The target is YhcF, a DNA-binding transcriptional regulator of the GntR family from Bacillota.

Target sequence: MIFNDNLPIYIQIMNLIKKRIVIGELKEGDKLPSVRELSTELKVNPNTIQRSYQELEREELVFTQRGMGTFVVENKEIIKDLKKNMASNIVKSFITDMKSLGFNPLEIIELINDSVKEVK

Starting nanobody, numbered sequentially along the chain: QVQLVESGGGLVQAGGSLRLSCAASGSINSINRMGWYRQAPGKQRELVAAINSRGSTLYADSVKGRFTISRDNAKNTVYLQMNSLKPGDTAVYYCNLVQFSDDGRYEYWGQGTQVTVSS

Folding the sequences together gives this model.
Amino acid sequence: MIFNDNLPIYIQIMNLIKKRIVIGELKEGDKLPSVRELSTELKVNPNTIQRSYQELEREELVFTQRGMGTFVVENKEIIKDLKKNMASNIVKSFITDMKSLGFNPLEIIELINDSVKEVK
Amino acid sequence: QVQLVESGGGLVQAGGSLRLSCAASGSINSINRMGWYRQAPGKQRELVAAINSRGSTLYADSVKGRFTISRDNAKNTVYLQMNSLKPGDTAVYYCNLVQFSDDGRYEYWGQGTQVTVSS
């Protein structure tokens, strides 16, 4: 994984876990990698992983069970909302960037239409 | 500065039911997790069930299908409906609350309520 300099590393790790949940790589009730395992995988300080997991718990996307690990919540509505929120943030950032380049809404829509036709 | 008060424990025959309640008072944040743990004599305290403020639940495998956790957020109260009780469910049941502040994760415990299931 290559980290972006524009965001704190712990937020990027949170986003990685959220993506794994949304795409079904981590299913409802699945155990997340241990702090040590993910620290080794990503070559990131364990404290940063712990921070990411605590923030995911604060967002109520996971349960932490002492001595057993951290688990994805079993709630389809929360997972559906997570997917929607992640998509919404991508769209908002895209639109903001396009407007800063001088594109108006019609031009943005046309570019999206052309680009989507090219993606198989 | 959170206080947790359990009620509803007692003696019941195997196959019976009990409903535990736990009312939380004090400085309670809107995002929190409440739950029930139990401890039998000579054993470690173990999770029974938990529920977060969005209604997501977690159950120990030994109670799935028999116990149901629920909460009333307006009253800061969590309930445990215990059906099809077995002698192995005999324990002190503790209410638990986990919440977050700017400086960390905080965990609070009740005094416990005895549940005894006779054969």
């Amino acid at each position: 994984m290559i980290f972006n300099d524009n965001l704190p590393i712990y937020i990027q790790i949170m986003n990685l876990i959220k993506k794994r949940i949304v795409i079904g790589e981590l299913k409802e009730g699945d155990k997340l990698p241990s702090v040590r395992e993910l620290s080794t995988e990503l070559k990131v300080n364990p404290n940063t992983i712990q921070r990411s997991y605590q923030e995911l718990e604060r967002e109520e996307l996971v349960f932490t069970q002492r001595g057993m690990g951290t688990f994805v919540v079993e709630n389809k509505e929360i997972i559906k909302d997570l997917k929607k929120n992640m998509a919404s943030n991508i769209v908002k950032s895209f639109i903001t960037d396009m407007k800063s380049l001088g594109f108006n809404p019609l031009e943005i829509i046309e570019l999206i239409n052309d680009s989507v036709k090219e993606v198989k | 500065q959170v206080q947790l008060v359990e009620s509803g424990g007692g003696l019941v025959q195997a196959g019976g039911s009990l409903r535990l309640s736990c009312a939380a008072s004090g400085s309670i944040n809107s995002i929190n997790r409440m739950g029930w743990y139990r401890q039998a004599p000579g054993k470690q305290r173990e999770l029974v069930a938990a529920i977060n403020s969005r209604g997501s639940t977690l159950y120990a495998d030994s109670v799935k299908g028999r116990f149901t956790i629920s909460r009333d957020n307006a009253k800061n109260t969590v309930y445990l409906q215990m059906n099809s009780l077995k002698p192995g469910d005999t324990a002190v049941y503790y209410c638990n609350l986990v919440q977050f502040s700017d400086d960390g994760r905080y965990e609070y415990w009740g005094q416990g309520t005895q549940v005894t299931v006779s054969s």

All structures and outcomes here are computed, and none has been checked by experiment.

The first design makes the substitution S56R in the binder's CDR2, where Ser56 lies against the target's Phe63 and Val73 and hydrogen bonds to Asn75. The predicted effect is strongly negative. No reliable binding pose emerges, probably because arginine is too long for the space.

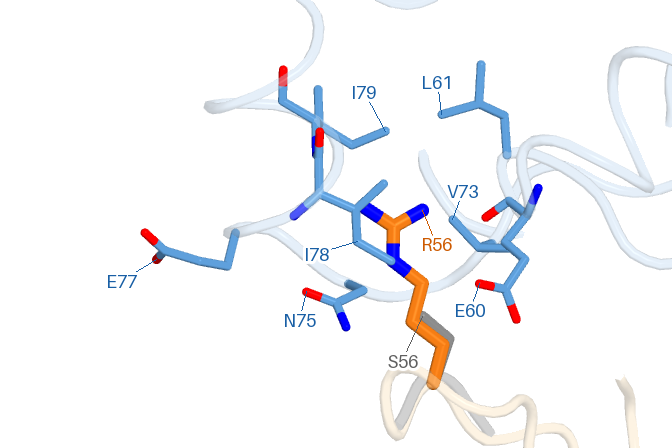
S56R near the target's Val73, Asn75 and Ile78, with the old side chain gray, the new one orange and target residues blue. Throughout, dashed lines are the polar contacts of just the one model drawn; a bond that most other predictions lack is treated as absent in the text.

R33I changes a CDR1 arginine that forms a salt bridge with the target's Glu57, rests on Phe63 and hydrogen bonds to the backbone of Thr64. This design underperforms badly in silico and cannot be placed on the target with confidence. Isoleucine can make neither polar interaction, which likely explains the loss.

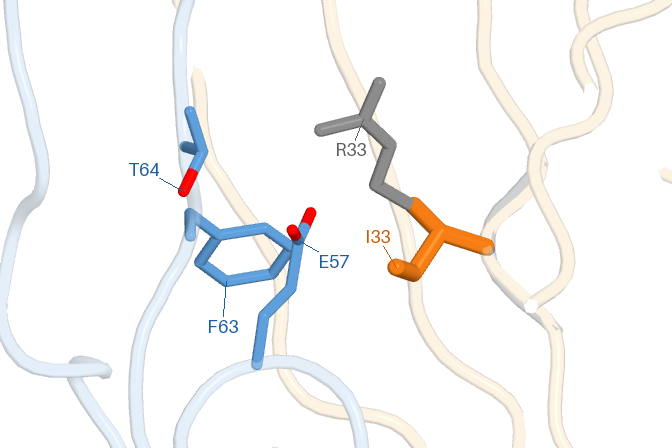
R33I with the target's Glu57, Phe63 and Thr64.

Also in CDR1, I31L replaces an isoleucine that leans on the target's Glu60. The predicted effect is large and negative, and the pose becomes uncertain. Leucine is the same size but branches farther from the backbone, so shape may matter here.

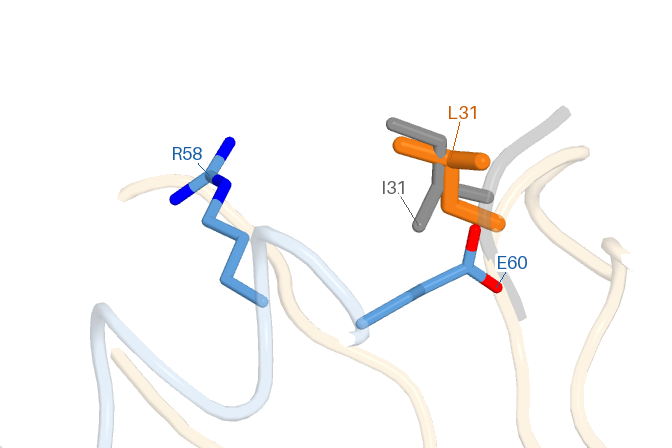
I31L beside the target's Arg58 and Glu60.

N32D/S101L alters two peripheral residues: Asn32 in CDR1 grazes the target's Glu60, and Ser101 in CDR3 grazes Arg58. The predicted effect is neutral, so the starting design remains the running best. The binder adopts a different pose in which neither new residue keeps a steady contact, and the tie says little about the original site.

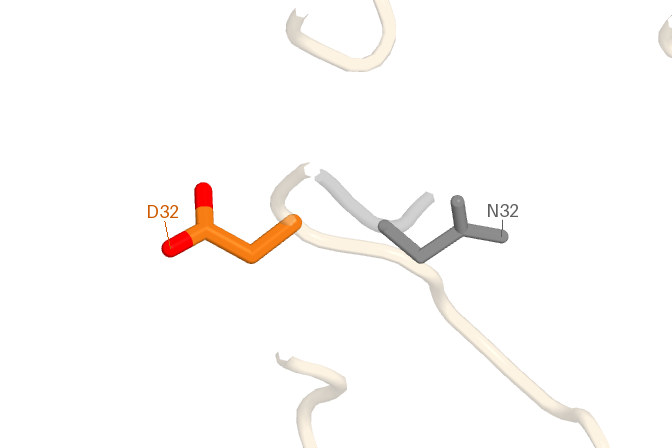
N32D, with the old binder laid onto the new pose and no target residue close enough to draw.

I31N/F100Y changes Ile31, next to the target's Glu60, and CDR3's Phe100, which lies across the helical residues Gln54, Glu57 and Arg58. In silico, the pair underperforms by a wide margin and yields no dependable pose. Both substitutions add polarity to a nonpolar contact, and either could be responsible.

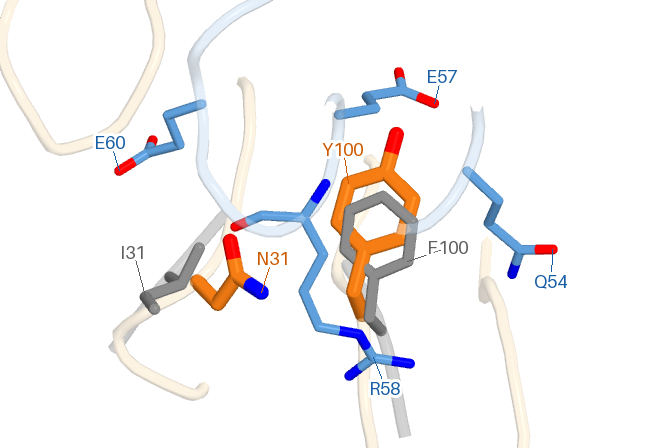
I31N/F100Y with the target's Gln54, Glu57, Arg58 and Glu60.

N52S/F100I shrinks that same phenylalanine along with CDR2's Asn52, which sits against the target's Glu60 and Phe63. The design performs about as well as the running best in silico and is not kept. Ser52 only brushes Glu60, and Ile100 retains just Arg58. The binder's Ser53 loses a hydrogen bond and Ser56 its packing, but new links may compensate: its Arg54 backbone bonds to Glu60, its Asp102 pairs with Arg58, and its Arg105 bonds to the Thr64 backbone.

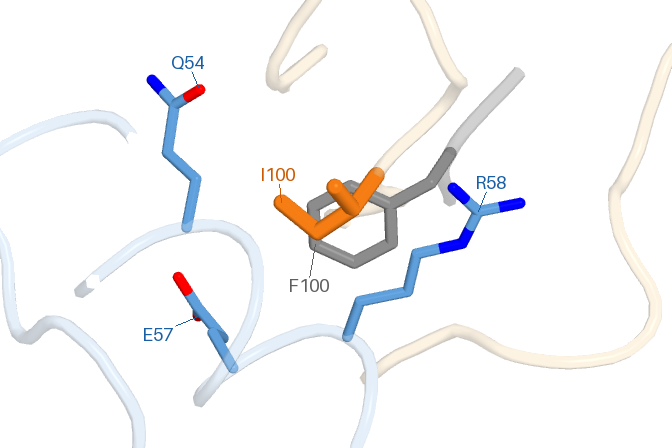
F100I against the target's Gln54, Glu57 and Arg58.

I31T returns to the binder's isoleucine beside the target's Glu60. The predicted effect is negligible, and Ile31 stays. Threonine keeps the contact and, like isoleucine, branches at its first side-chain carbon. Leucine and asparagine do not, which suggests that this branching counts for more than hydrophobicity.

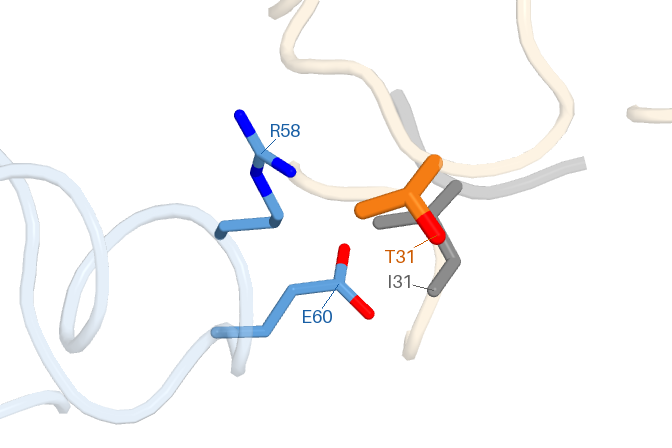
I31T near the target's Arg58 and Glu60.

T57S removes a methyl group from CDR2's Thr57, which only skims the target's Phe63. In silico the design is level with the running best, which stands. Serine makes the same faint contact, so the methyl seems to contribute little.

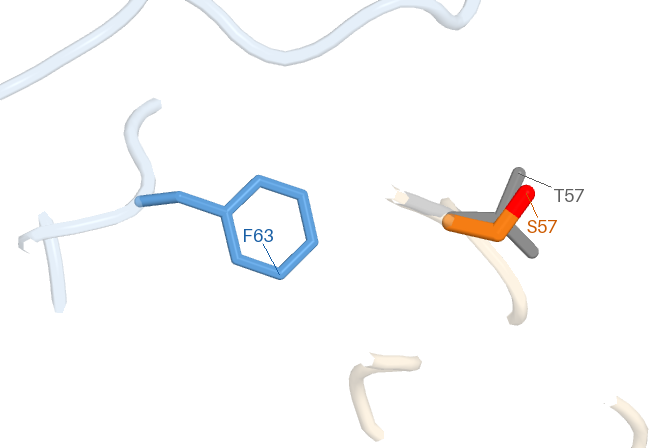
T57S beside the target's Phe63.

N52R puts a long, charged side chain where the binder's Asn52 meets the target's Glu60 and Phe63. The predicted effect is sharply negative. Although arginine could in principle pair with the glutamate, no convincing pose is found, perhaps because the site is too tight.

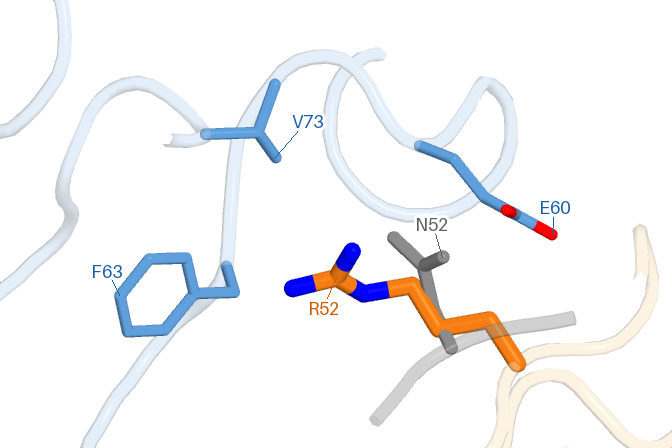
N52R among the target's Glu60, Phe63 and Val73.

N52S/G104D combines a smaller residue at that same contact with a change to CDR3's Gly104, which lightly touches the target's Gln54. The design falls far short in silico, with no well-defined pose. Ser52 was tolerated alongside Ile100, so suspicion falls on Asp104, which adds bulk and negative charge near an acidic patch of the target. Neither substitution is tested alone, however.

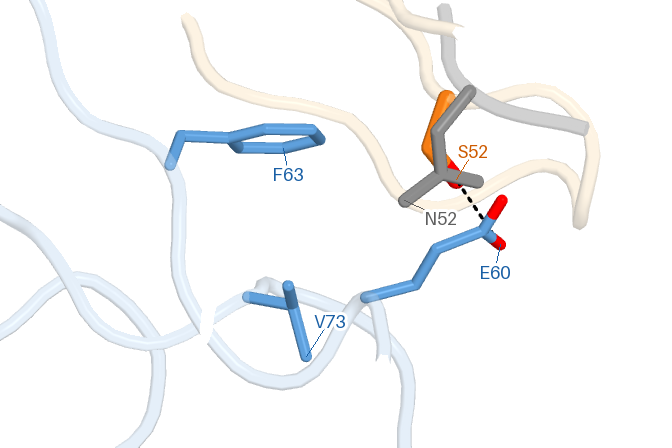
N52S with the target's Glu60, Phe63 and Val73.

S53G strips the side chain from CDR2's Ser53, which hydrogen bonds to the target's Glu60 through both its backbone and its hydroxyl. The result is a large negative predicted effect and an unresolved pose. The hydroxyl bond is gone, but glycine may also loosen the loop that presents the backbone to Glu60.

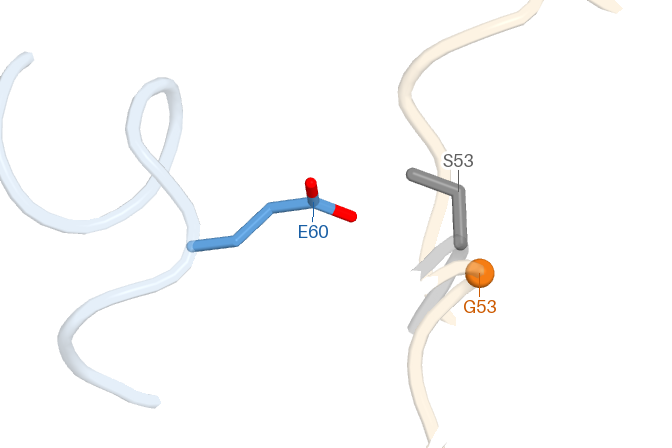
S53G next to the target's Glu60.

R54F/S56G changes two CDR2 residues. Arg54 lies along the target's Glu60 and Ile78, while Ser56 contacts Phe63, Val73 and Asn75. This design underperforms heavily in silico and has no trustworthy pose. Losing a positive charge near the target's Glu59, Glu60 and Asp81 is a plausible cause, though the pair alone cannot establish it.

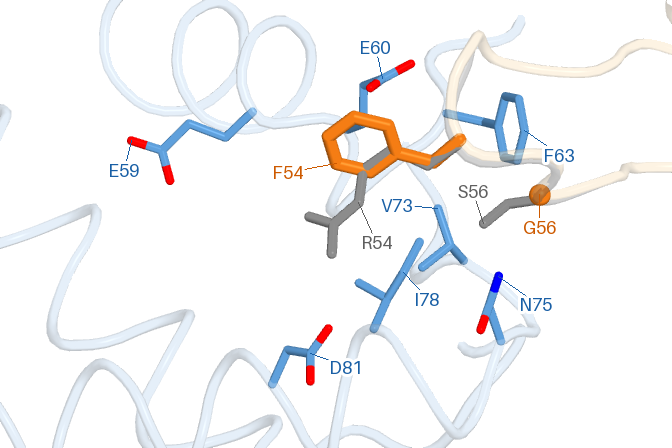
R54F/S56G with the target's Glu59, Glu60, Phe63, Val73, Asn75, Ile78 and Asp81.

F100N puts a small amide in place of the binder's ring over the target's Gln54, Glu57 and Arg58. The predicted effect is strongly negative, and the binder finds no clear placement. Given that isoleucine was tolerated in a pair, the position may need a nonpolar surface of suitable shape to cover this helix.

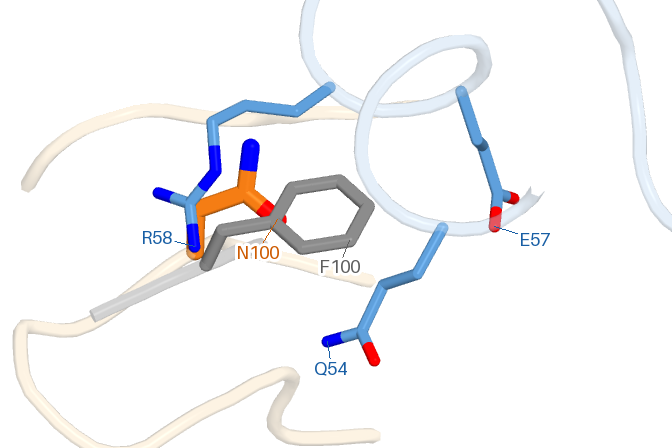
F100N with the target's Gln54, Glu57 and Arg58.

S56G, now alone, removes the binder side chain that touches the target's Phe63, Val73 and Asn75. It outperforms the starting design in silico by a wide margin and becomes the running best. Gly56 only brushes the target, but its neighbors gain hydrogen bonds: Asn52 to the target's Glu60 backbone, Arg54 to the Glu59 backbone, and the Gly55 backbone to Asn75. The binder's Phe100 gives up its contact with Gln54. Glycine probably lets CDR2 settle closer, and its success points to Phe54 as the problem in the earlier pair.

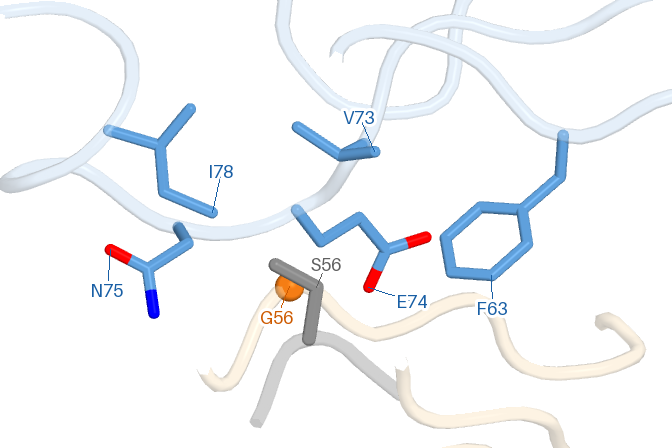
S56G with the target's Phe63, Val73, Glu74, Asn75 and Ile78.

G56S/F100L restores serine where the binder's Gly56 skims the target's Phe63, Val73 to Asn75 and Ile78, and replaces Phe100, now resting on Glu57 and Arg58. Against the new running best, the predicted effect is large and negative. No credible pose remains. Undoing the glycine likely costs much, and since the starting design held a pose with Ser56, leucine may also fit poorly.

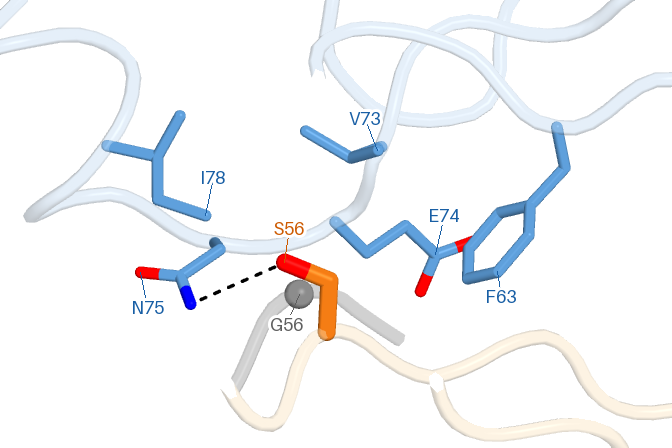
G56S near the target's Phe63, Val73, Glu74, Asn75 and Ile78.

R54T shortens the binder's arginine that bonds to the target's Glu59 backbone and lies on Glu60 and Ile78. The design underperforms severely in silico. The pose changes, leaving Thr54 without a lasting contact. As with phenylalanine, the likely deficit is arginine's combination of reach, charge and hydrogen bond donors.

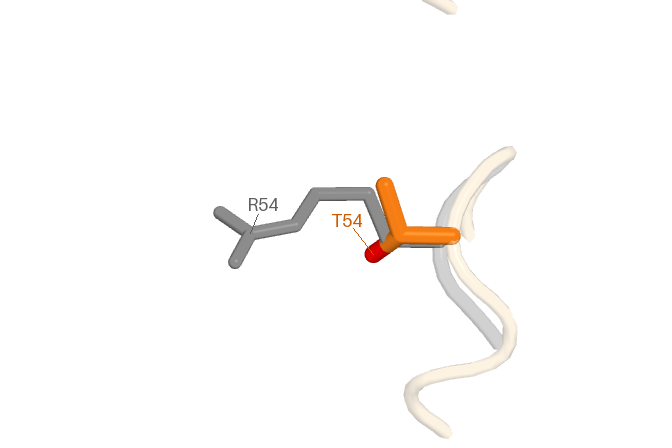
R54T, with the old binder laid onto the new pose and no target residue within drawing range.

S53V/T57Y replaces Ser53, with its two hydrogen bonds to the target's Glu60, and Thr57, which in the running best bonds to the Glu74 backbone through both its own backbone and its hydroxyl. The predicted effect is positive, and this becomes the running best. Both positions keep their backbone bonds, Tyr57 lies against Glu74 and Asn75, and the binder's Arg54 adds a backbone bond to Glu60. The ring's broader contact may help, though the credit cannot be divided. Valine shows that the hydroxyl at 53 is dispensable here, favoring flexibility as the explanation for S53G.

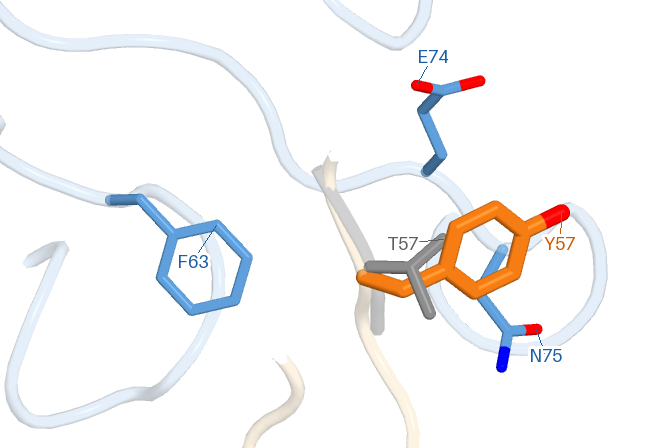
T57Y with the target's Phe63, Glu74 and Asn75.

G56Y/Y57I puts a ring at the binder's Gly56, close to the target's Val73, Asn75 and Ile78, and replaces the Tyr57 that covers Glu74 and Asn75. The predicted effect is strongly negative, with no confidently placed complex. Crowding at 56 would fit the arginine result, although losing the ring at 57 may contribute.

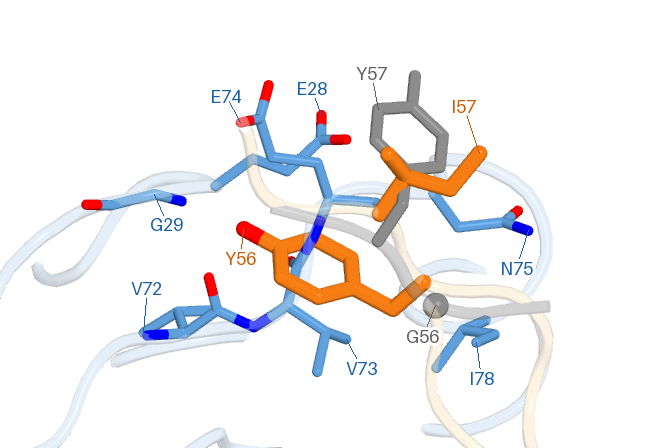
G56Y/Y57I with the target's Val72, Val73, Glu74, Asn75 and Ile78.

The best design overall carries S53V/S56G/T57Y. It far outperforms the starting design in silico, and its predicted interface is moderately confident.

Final sequence: QVQLVESGGGLVQAGGSLRLSCAASGSINSINRMGWYRQAPGKQRELVAAINVRGGYLYADSVKGRFTISRDNAKNTVYLQMNSLKPGDTAVYYCNLVQFSDDGRYEYWGQGTQVTVSS

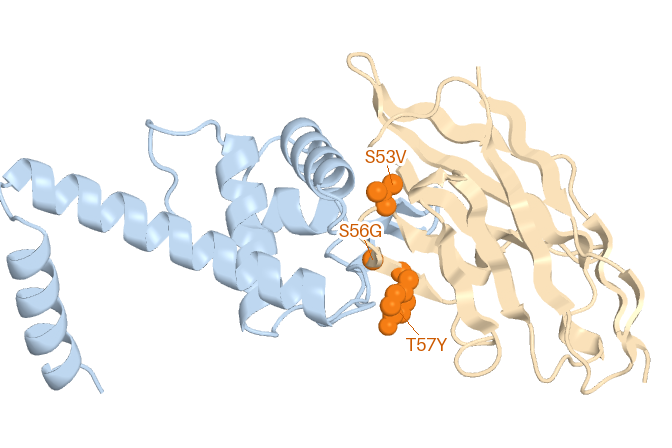
The final complex, with the target pale blue, the binder pale orange and side chains that differ from the start as orange spheres.

The predictions favor a binder whose CDR2 fits closely against the target's Glu59, Glu60, Phe63 and Val73 to Asn75, with many hydrogen bonds involving backbone atoms. That means a compact residue at binder position 52, a small side chain such as valine at 53, arginine at 54 and glycine at 56. Tyrosine at 57, introduced together with Val53, covers the target's Glu74 and Asn75.

Elsewhere, they favor keeping the binder's Arg33, which joins Arg105 in pairing with the target's Glu57 and bonding to the Thr64 backbone. Position 31 suits isoleucine or threonine against the target's Glu60, and position 100 suits phenylalanine over Glu57 and Arg58. The changes to avoid are bulk at 52 or 56, glycine at 53, leucine at 31, a small polar residue at 100, and the loss of arginine at 33 or 54.